User: A phenylalanine on one of the target's helices sits among several hydrophobic side chains of my starting minibinder. The target is a DUF2268 domain-containing protein from Pseudomonadota.

Target sequence: MQPDPSDRLFHLIAHEYGHIEQDPALDDENAPTTVLRQSLIEGTAELVAELISGQVSNVHLQSWTQGHVDEIDARFLADADSSDLSGWLYNGVGTPDQPGDLGYWVGYRIARAFYDKAGDKRAALRTLLDLKNPKDILAGSGWGTGPHG

Starting binder: NRSKRRREFLERRLIKLIDKNMKVFEKLAEKAEKDGNEEKAEKALKLYEMLEAISRFLEAVTELRKKNDDDDDAEPPEDYVELFREIFFKYR

The predicted pose of the binder on its target:
Amino acid sequence: MQPDPSDRLFHLIAHEYGHIEQDPALDDENAPTTVLRQSLIEGTAELVAELISGQVSNVHLQSWTQGHVDEIDARFLADADSSDLSGWLYNGVGTPDQPGDLGYWVGYRIARAFYDKAGDKRAALRTLLDLKNPKDILAGSGWGTGPHG
Amino acid sequence: NRSKRRREFLERRLIKLIDKNMKVFEKLAEKAEKDGNEEKAEKALKLYEMLEAISRFLEAVTELRKKNDDDDDAEPPEDYVELFREIFFKYR
């Protein structure tokens, strides 16, 4: 089913609300900007929007990335510590061969995996929103190190 | 201080987005009424009311945070997420 344009609006509202709840992470002037950190900022906001609305906004990315996940994940891990966001975030609409903003999708998958593995969902969400240590979140998520990888 | 001002800026920006879209749905409802399309008018009004409820929620959360800035008993972020979810599904 094609998403209703109003569904996109309400998802955006919930996503931006997620950023409001990330105020400690967004205010940390000493934290370096990296692909991993910034993708987790956006991915956690996507997770919050899903928890609020029951839906995710990146269905088109899920369809496009089918068959490319291992390649994308390997590239993301190689770039995770880089301060150059241009391959992952805020990079426009993208091209027909490579959609923009893939960091939202990867960040969401890491955040969701971390959240799903946690026994205490409330504590997990707080950890994601505070984002004190992006690499601890990555490690705790098991993303990129699952049975297949 | 600076962290308080950043959150307040984000809150104001989100409320402005909501208010802009409330005006859009209000106009859509008025046009649908003039066109005699009751189903479309009702849908637009429902979306308007949902945005209004979300705006009231955001204002309430903002006020609670002002009252609780000096208080360790402030509600955790996950409780506000659940409250927002309840508004969302009340109108769906």

How do they fit together?

Advisor: That residue is the target's Phe10, met by the binder's helices 2 and 3. Helix 1 runs along the target's Ile13, Tyr17 and Ile20 toward Asp27, while helix 3 also covers its Ile52. All structures and binding effects here are computed by a model rather than measured. Each round makes substitutions in the working design, the best binder so far, and is compared with it.

User: What do Phe84Trp and Arg92Leu do?

Advisor: The pair scores far below the starting design. In helix 3, Phe84 rests against the target's Ile13, Ala14, Tyr17 and Ile52, whereas tryptophan keeps only Tyr17. The binder's terminal Arg92 hardly reaches the target, and leucine makes no lasting contact. The larger ring may fit poorly, though both substitutions could contribute.

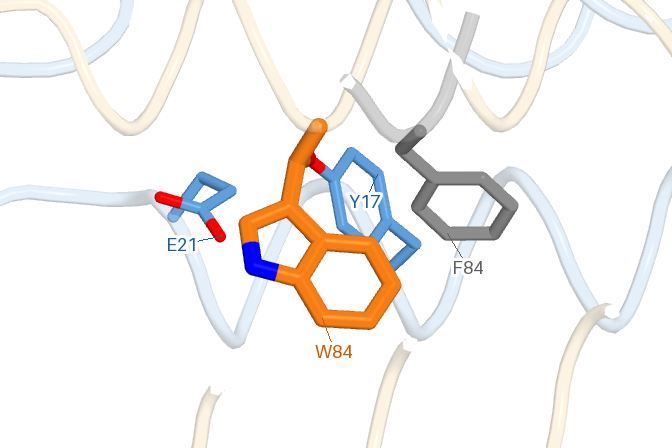
Phe84Trp by the target's Tyr17 and Glu21, with the old binder laid onto the new pose, the old side chain gray, the new one orange and target residues blue. In every panel, a dashed line is a polar contact in that particular model; a bond that most other predictions lack is treated as absent in the text.

User: And Phe57Tyr with Phe88Leu?

Advisor: Predicted affinity is far lower, and the model cannot place the binder reliably. Phe57 in helix 2 normally meets the target's Tyr17, and Phe88 in helix 3 meets its Phe10 and Ser53. Either the added hydroxyl or the shorter, branched leucine might disturb that packing.

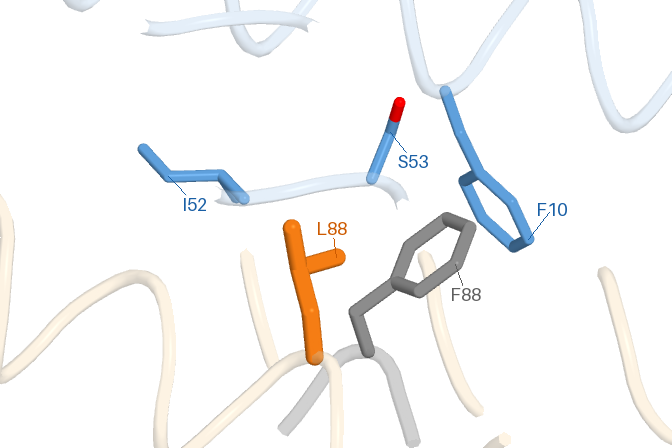
Phe88Leu with the target's Phe10, Ile52 and Ser53.

User: How about Asn21Tyr and Met50Phe?

Advisor: This variant is predicted to bind worse. Tyrosine in helix 1 keeps asparagine's contact with the target's Leu9, and phenylalanine in helix 2 keeps methionine's contact with its Phe10. The rings find no new partners, while the binder's Glu78 loses its salt bridge to the target's Arg126. Extra bulk may shift the binder slightly.

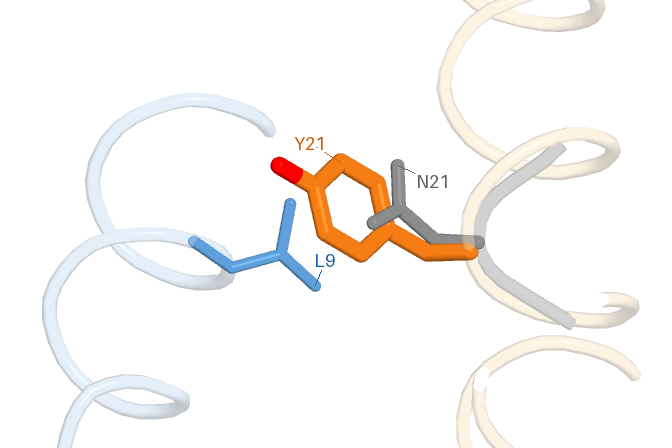
Asn21Tyr beside the target's Leu9.

User: What happens with Leu10Lys and Phe88Met?

Advisor: They score above the starting design and become the working design. In helix 1, Leu10 touches the target's His19 and Ile20. Lysine gives up His19 but keeps Ile20 and forms a salt bridge with Asp27, which suits its hydrocarbon stem and charged tip. Met88 retains the target's Phe10 and trades Ser53 for Ile52, perhaps because a flexible chain settles well there. Their separate contributions are unknown.

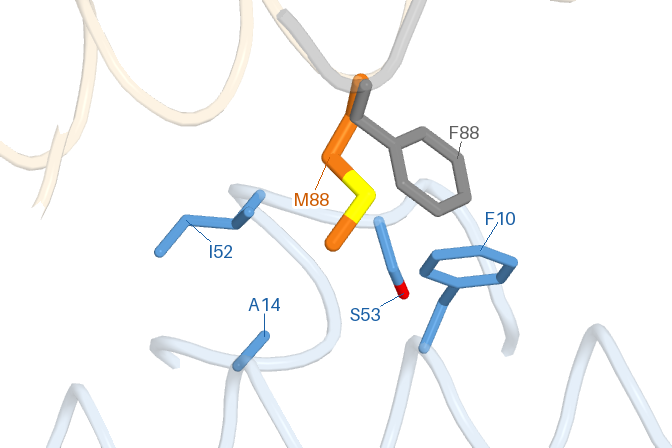
Phe88Met among the target's Phe10, Ala14, Ile52 and Ser53.

User: Next, Phe84Trp together with Arg85Val?

Advisor: The result scores far below the working design, with no dependable pose. Phe84 ordinarily lies against the target's Tyr17 and Ile52, while Arg85 touches Ile52 and hydrogen-bonds to the backbone of the target's Leu51. Valine's side chain cannot make that bond and favors helices less. Tryptophan is also suspect, given the first round.

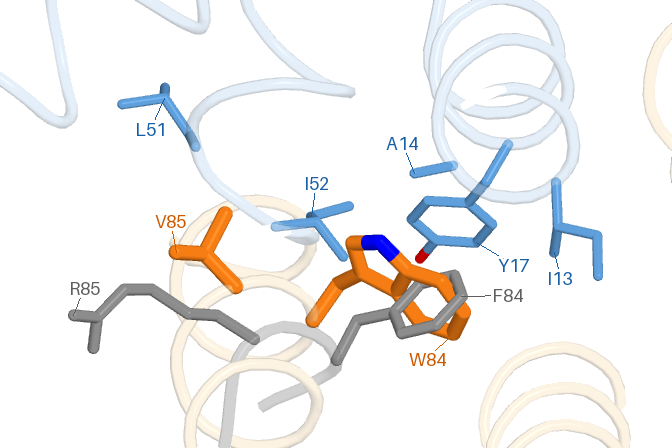
Phe84Trp and Arg85Val laid onto the earlier design's pose, near the target's Tyr17, Leu51 and Ile52.

User: What about Arg7Glu and Tyr80Met?

Advisor: Binding is predicted to be far worse, and no trustworthy pose emerges. Arg7 in helix 1 donates hydrogen bonds to the backbone of the target's Ile20 and Gln22 and leans on Pro24. Glutamate cannot donate them and brings negative charge to an acidic region. Tyr80 in helix 3 only grazes the target's Tyr17 and Glu21, so position 7 is the likelier cause.

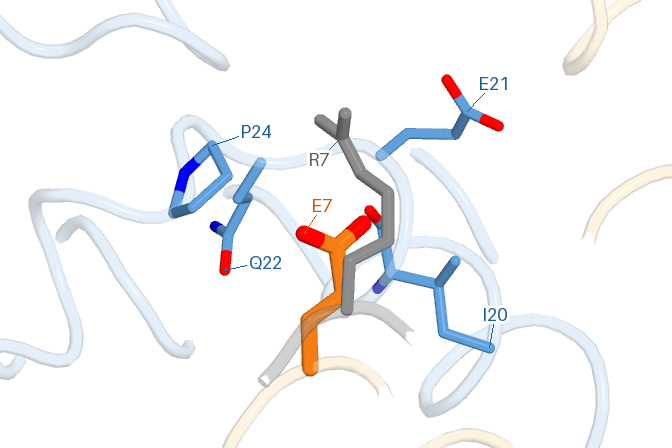
Arg7Glu near the target's Ile20, Gln22 and Pro24.

User: And Arg7Leu with Arg13Met?

Advisor: Predicted affinity is lower. Leu7 packs against the target's Ile20 but loses arginine's backbone hydrogen bonds and its contact with Pro24. Farther along helix 1, Arg13 just brushes the target's Glu16, and methionine finds no steady partner. Both substitutions at position 7 fit a preference for a hydrogen-bond donor, though neither comes alone.

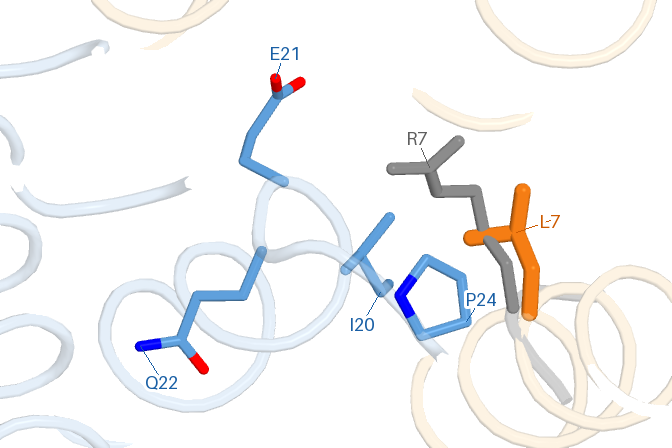
Arg7Leu with the target's Ile20, Gln22 and Pro24.

User: How do Arg85His and Met88Leu fare?

Advisor: They score far below the working design, and the binder's placement is uncertain. Histidine may be too short for Arg85's bond to the backbone of the target's Leu51. Leucine may not follow Met88's path between the target's Phe10 and Ile52. This is the second variant with Leu88 to lack a reliable pose.

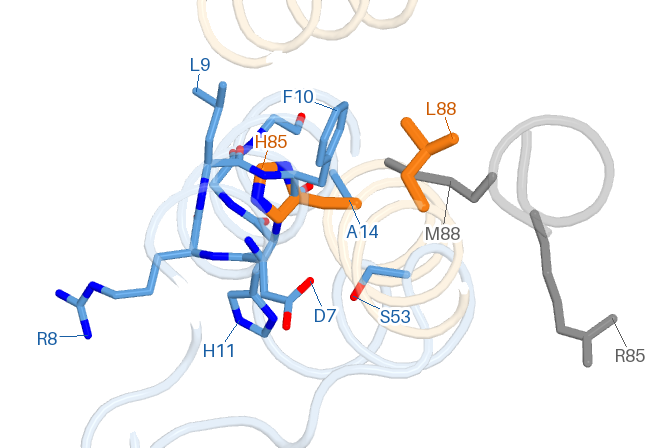
Met88Leu and Arg85His laid onto the earlier design's pose, with target residues including Phe10, Ala14 and Ser53.

User: What comes of Leu47Lys and Tyr80Phe?

Advisor: Predicted affinity is about the same, so the working design stays. Lys47 in helix 2 keeps leucine's contacts with the target's Ser6 and Phe10, adding a hydrogen bond to Ser6 and a salt bridge to Asp4. Without the hydroxyl, Phe80 settles against the target's Tyr17, Glu21, Leu125 and Leu129. Losses elsewhere, such as the binder's Ile18 leaving the target's Ile13, may offset these gains.

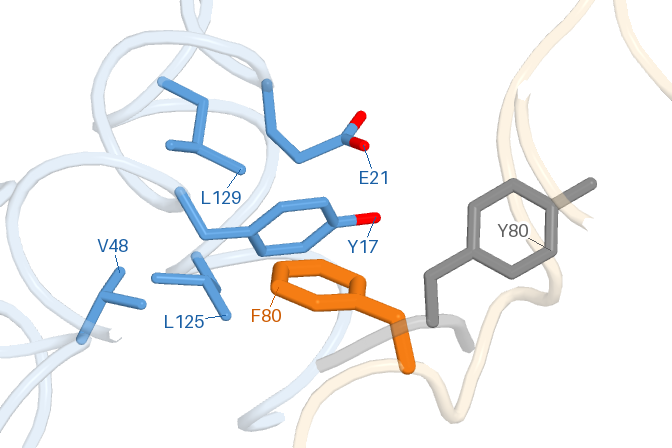
Tyr80Phe among the target's Tyr17, Glu21, Leu125 and Leu129.

User: And Leu47Ile with Met50Arg?

Advisor: This pair is predicted to bind better and is carried forward. Ile47 touches the target's Ser6 and Phe10 just as leucine does, and Arg50 takes over methionine's contact with Phe10. The partners are unchanged, so the contacts do not explain the gain. A closer fit, or positive charge near an acidic stretch of the target, is possible.

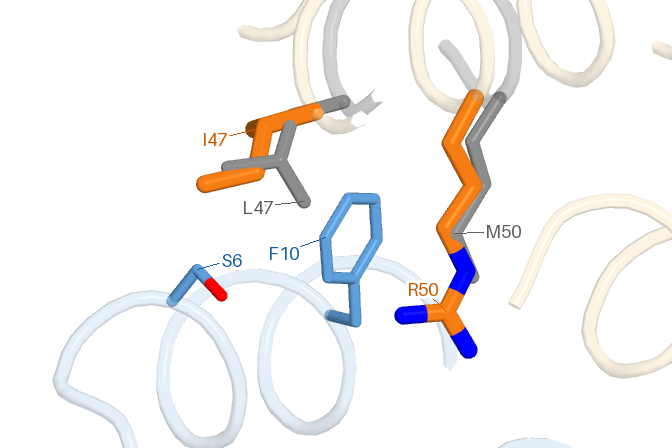
Leu47Ile and Met50Arg beside the target's Ser6 and Phe10.

User: What do Ser3Asn and Arg85Ala change?

Advisor: The variant scores about level with the working design and is not kept. Early in helix 1, Asn3 rests on the target's Pro24 as serine does. Ala85 still touches the target's Ile52 but loses the hydrogen bond to its Leu51, while new salt bridges appear elsewhere. That bond thus seems dispensable, suggesting that the earlier losses with valine and histidine reflect their shapes or the accompanying substitutions.

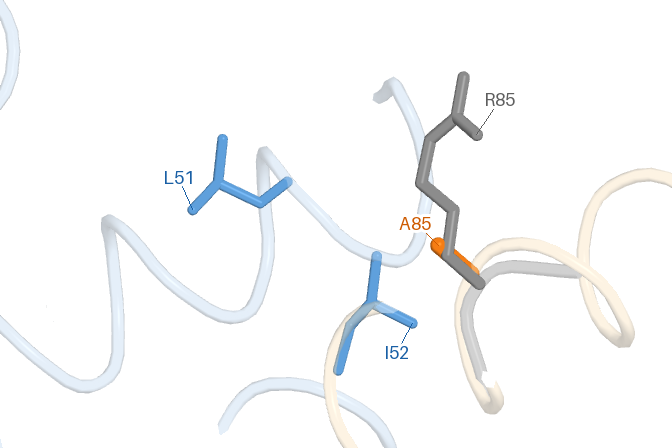
Arg85Ala next to the target's Leu51 and Ile52.

User: How about Ser3Asp and Phe89Gln?

Advisor: Predicted affinity is essentially unchanged, and neither is adopted. Asp3 keeps the contact with the target's Pro24, though it sits near the like charge of Asp23. Late in helix 3, glutamine gives up Phe89's contacts with the target's Ser53 and Gly54. Both positions look tolerant, although a new salt bridge from the binder's Arg6 to the target's Glu29 may compensate.

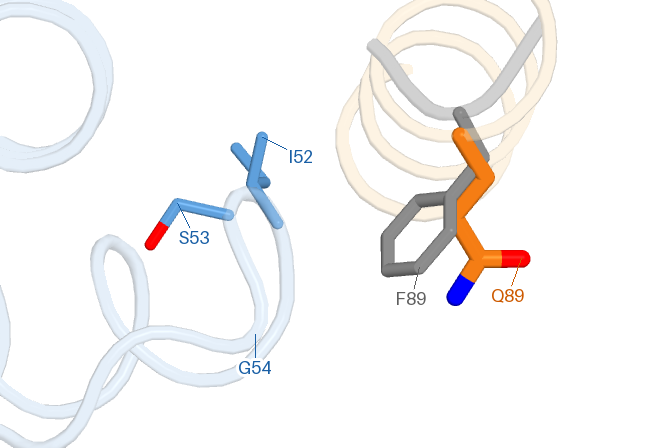
Phe89Gln by the target's Ile52, Ser53 and Gly54.

User: And Arg13Ile with Phe84Tyr?

Advisor: Together they are predicted to bind far worse, with no convincing pose. The binder's Arg13 has no stable target contact to lose, although isoleucine could affect its helix. Tyrosine adds a hydroxyl where Phe84 meets the target's Tyr17 and Ile52. Every variant that enlarges this ring scores far lower, suggesting a tight space.

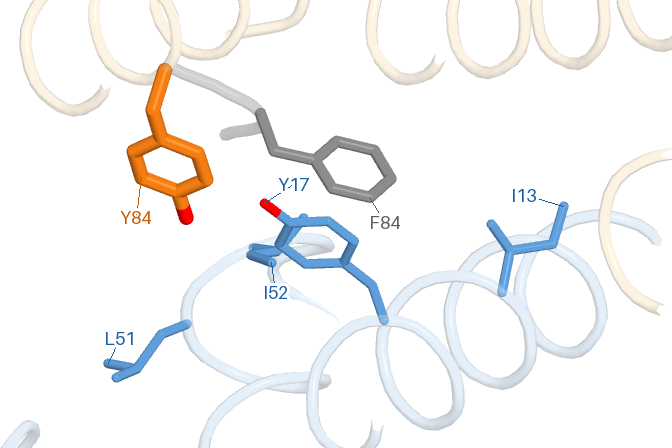
Phe84Tyr laid onto the earlier design's pose, among the target's Ile13, Tyr17, Leu51 and Ile52.

User: What happens with Ile54Phe and Leu58Ile?

Advisor: Predicted affinity is much lower. In helix 2, Phe54 keeps isoleucine's contact with the target's Phe10 and reaches Ile13 too, but Ile58 only skims the Tyr17 that leucine packs against. The ring may crowd the interface, or isoleucine's earlier branching may leave a gap.

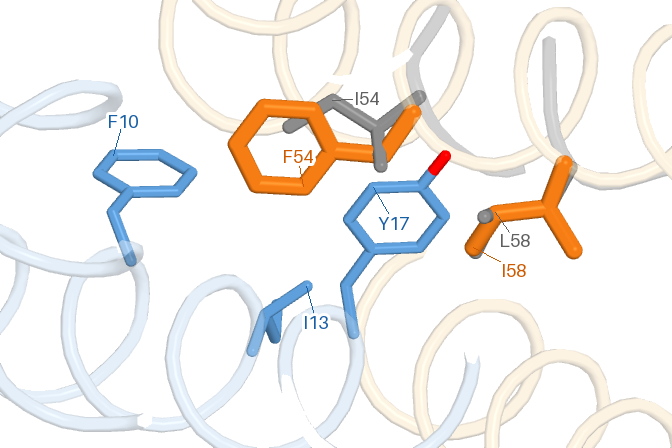
Ile54Phe and Leu58Ile with the target's Phe10, Ile13 and Tyr17.

User: What about Arg6Phe and Leu51Tyr?

Advisor: That combination scores far below the working design and cannot be placed with confidence. Arg6 in helix 1 lies against the target's Asp27, a poor partner for phenylalanine. The binder's Leu51 in helix 2 touches the target's Phe10, where tyrosine may be too bulky. Either could be responsible.

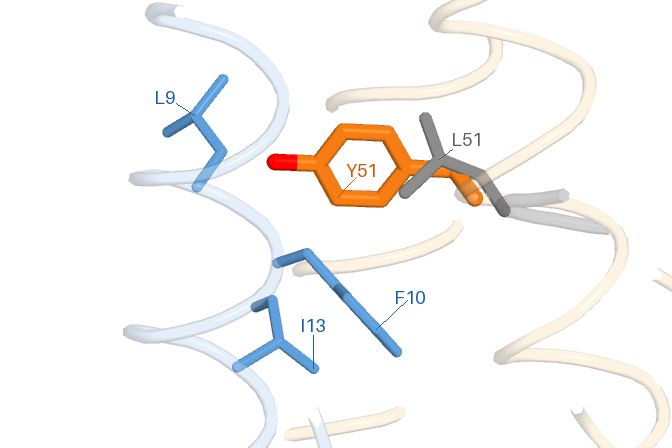
Leu51Tyr near the target's Leu9, Phe10 and Ile13.

User: And Glu11Leu with Ile54Phe?

Advisor: The model predicts far worse binding. In helix 1, Leu11 keeps glutamate's contact with the target's Ile20 and adds Tyr17. Phe54 again reaches the target's Ile13 as well as Phe10, but the binder's Ile47 loses Phe10. With Phe54 in both this variant and the Leu58Ile one, crowding by the ring is a plausible shared cause.

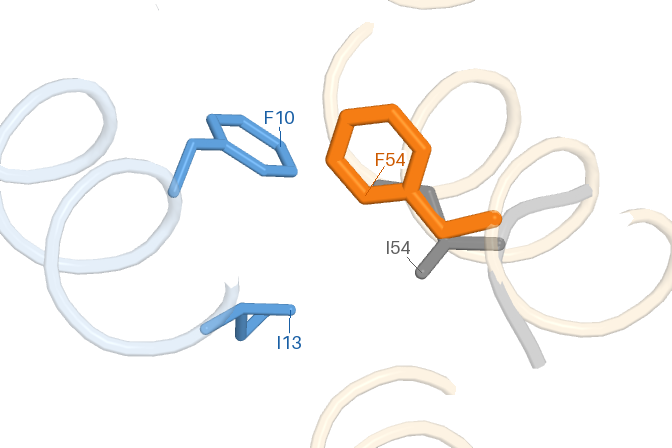
Ile54Phe against the target's Phe10 and Ile13.

User: Which design comes out best overall?

Advisor: The one carrying Leu10Lys, Leu47Ile, Met50Arg and Phe88Met. It is predicted to bind better than the start, and its modelled interface is confident.

Final binder: NRSKRRREFKERRLIKLIDKNMKVFEKLAEKAEKDGNEEKAEKALKIYERLEAISRFLEAVTELRKKNDDDDDAEPPEDYVELFREIMFKYR

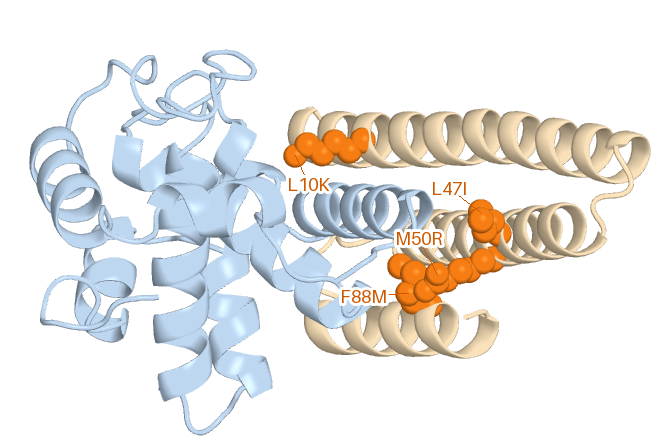
The final complex, with the target pale blue, the binder pale orange and the side chains that differ from the start as orange spheres.

User: So what does this target want from a binder?

Advisor: The predictions favor closely fitted hydrophobic packing with positive charge at the acidic edge, though paired substitutions make each preference an inference. Around the target's Phe10, they favor the binder's Ile47, Leu51 and Ile54, with long, flexible chains at Arg50 and Met88. The target's Tyr17 is covered by the binder's Phe57, Leu58, Phe84 and Leu14, the last unchanged throughout.

In helix 1, they favor Arg7 donating hydrogen bonds to the target's backbone, and Lys10 lying across the target's Ile20 to reach Asp27. Binder positions 3 and 89 appear more forgiving, and 85 accepts alanine.

They argue against rings larger than phenylalanine at binder position 84, aromatics at 50, 51 or 54, leucine at 88, and glutamate or leucine at 7. Touching more target residues does not by itself raise predicted affinity.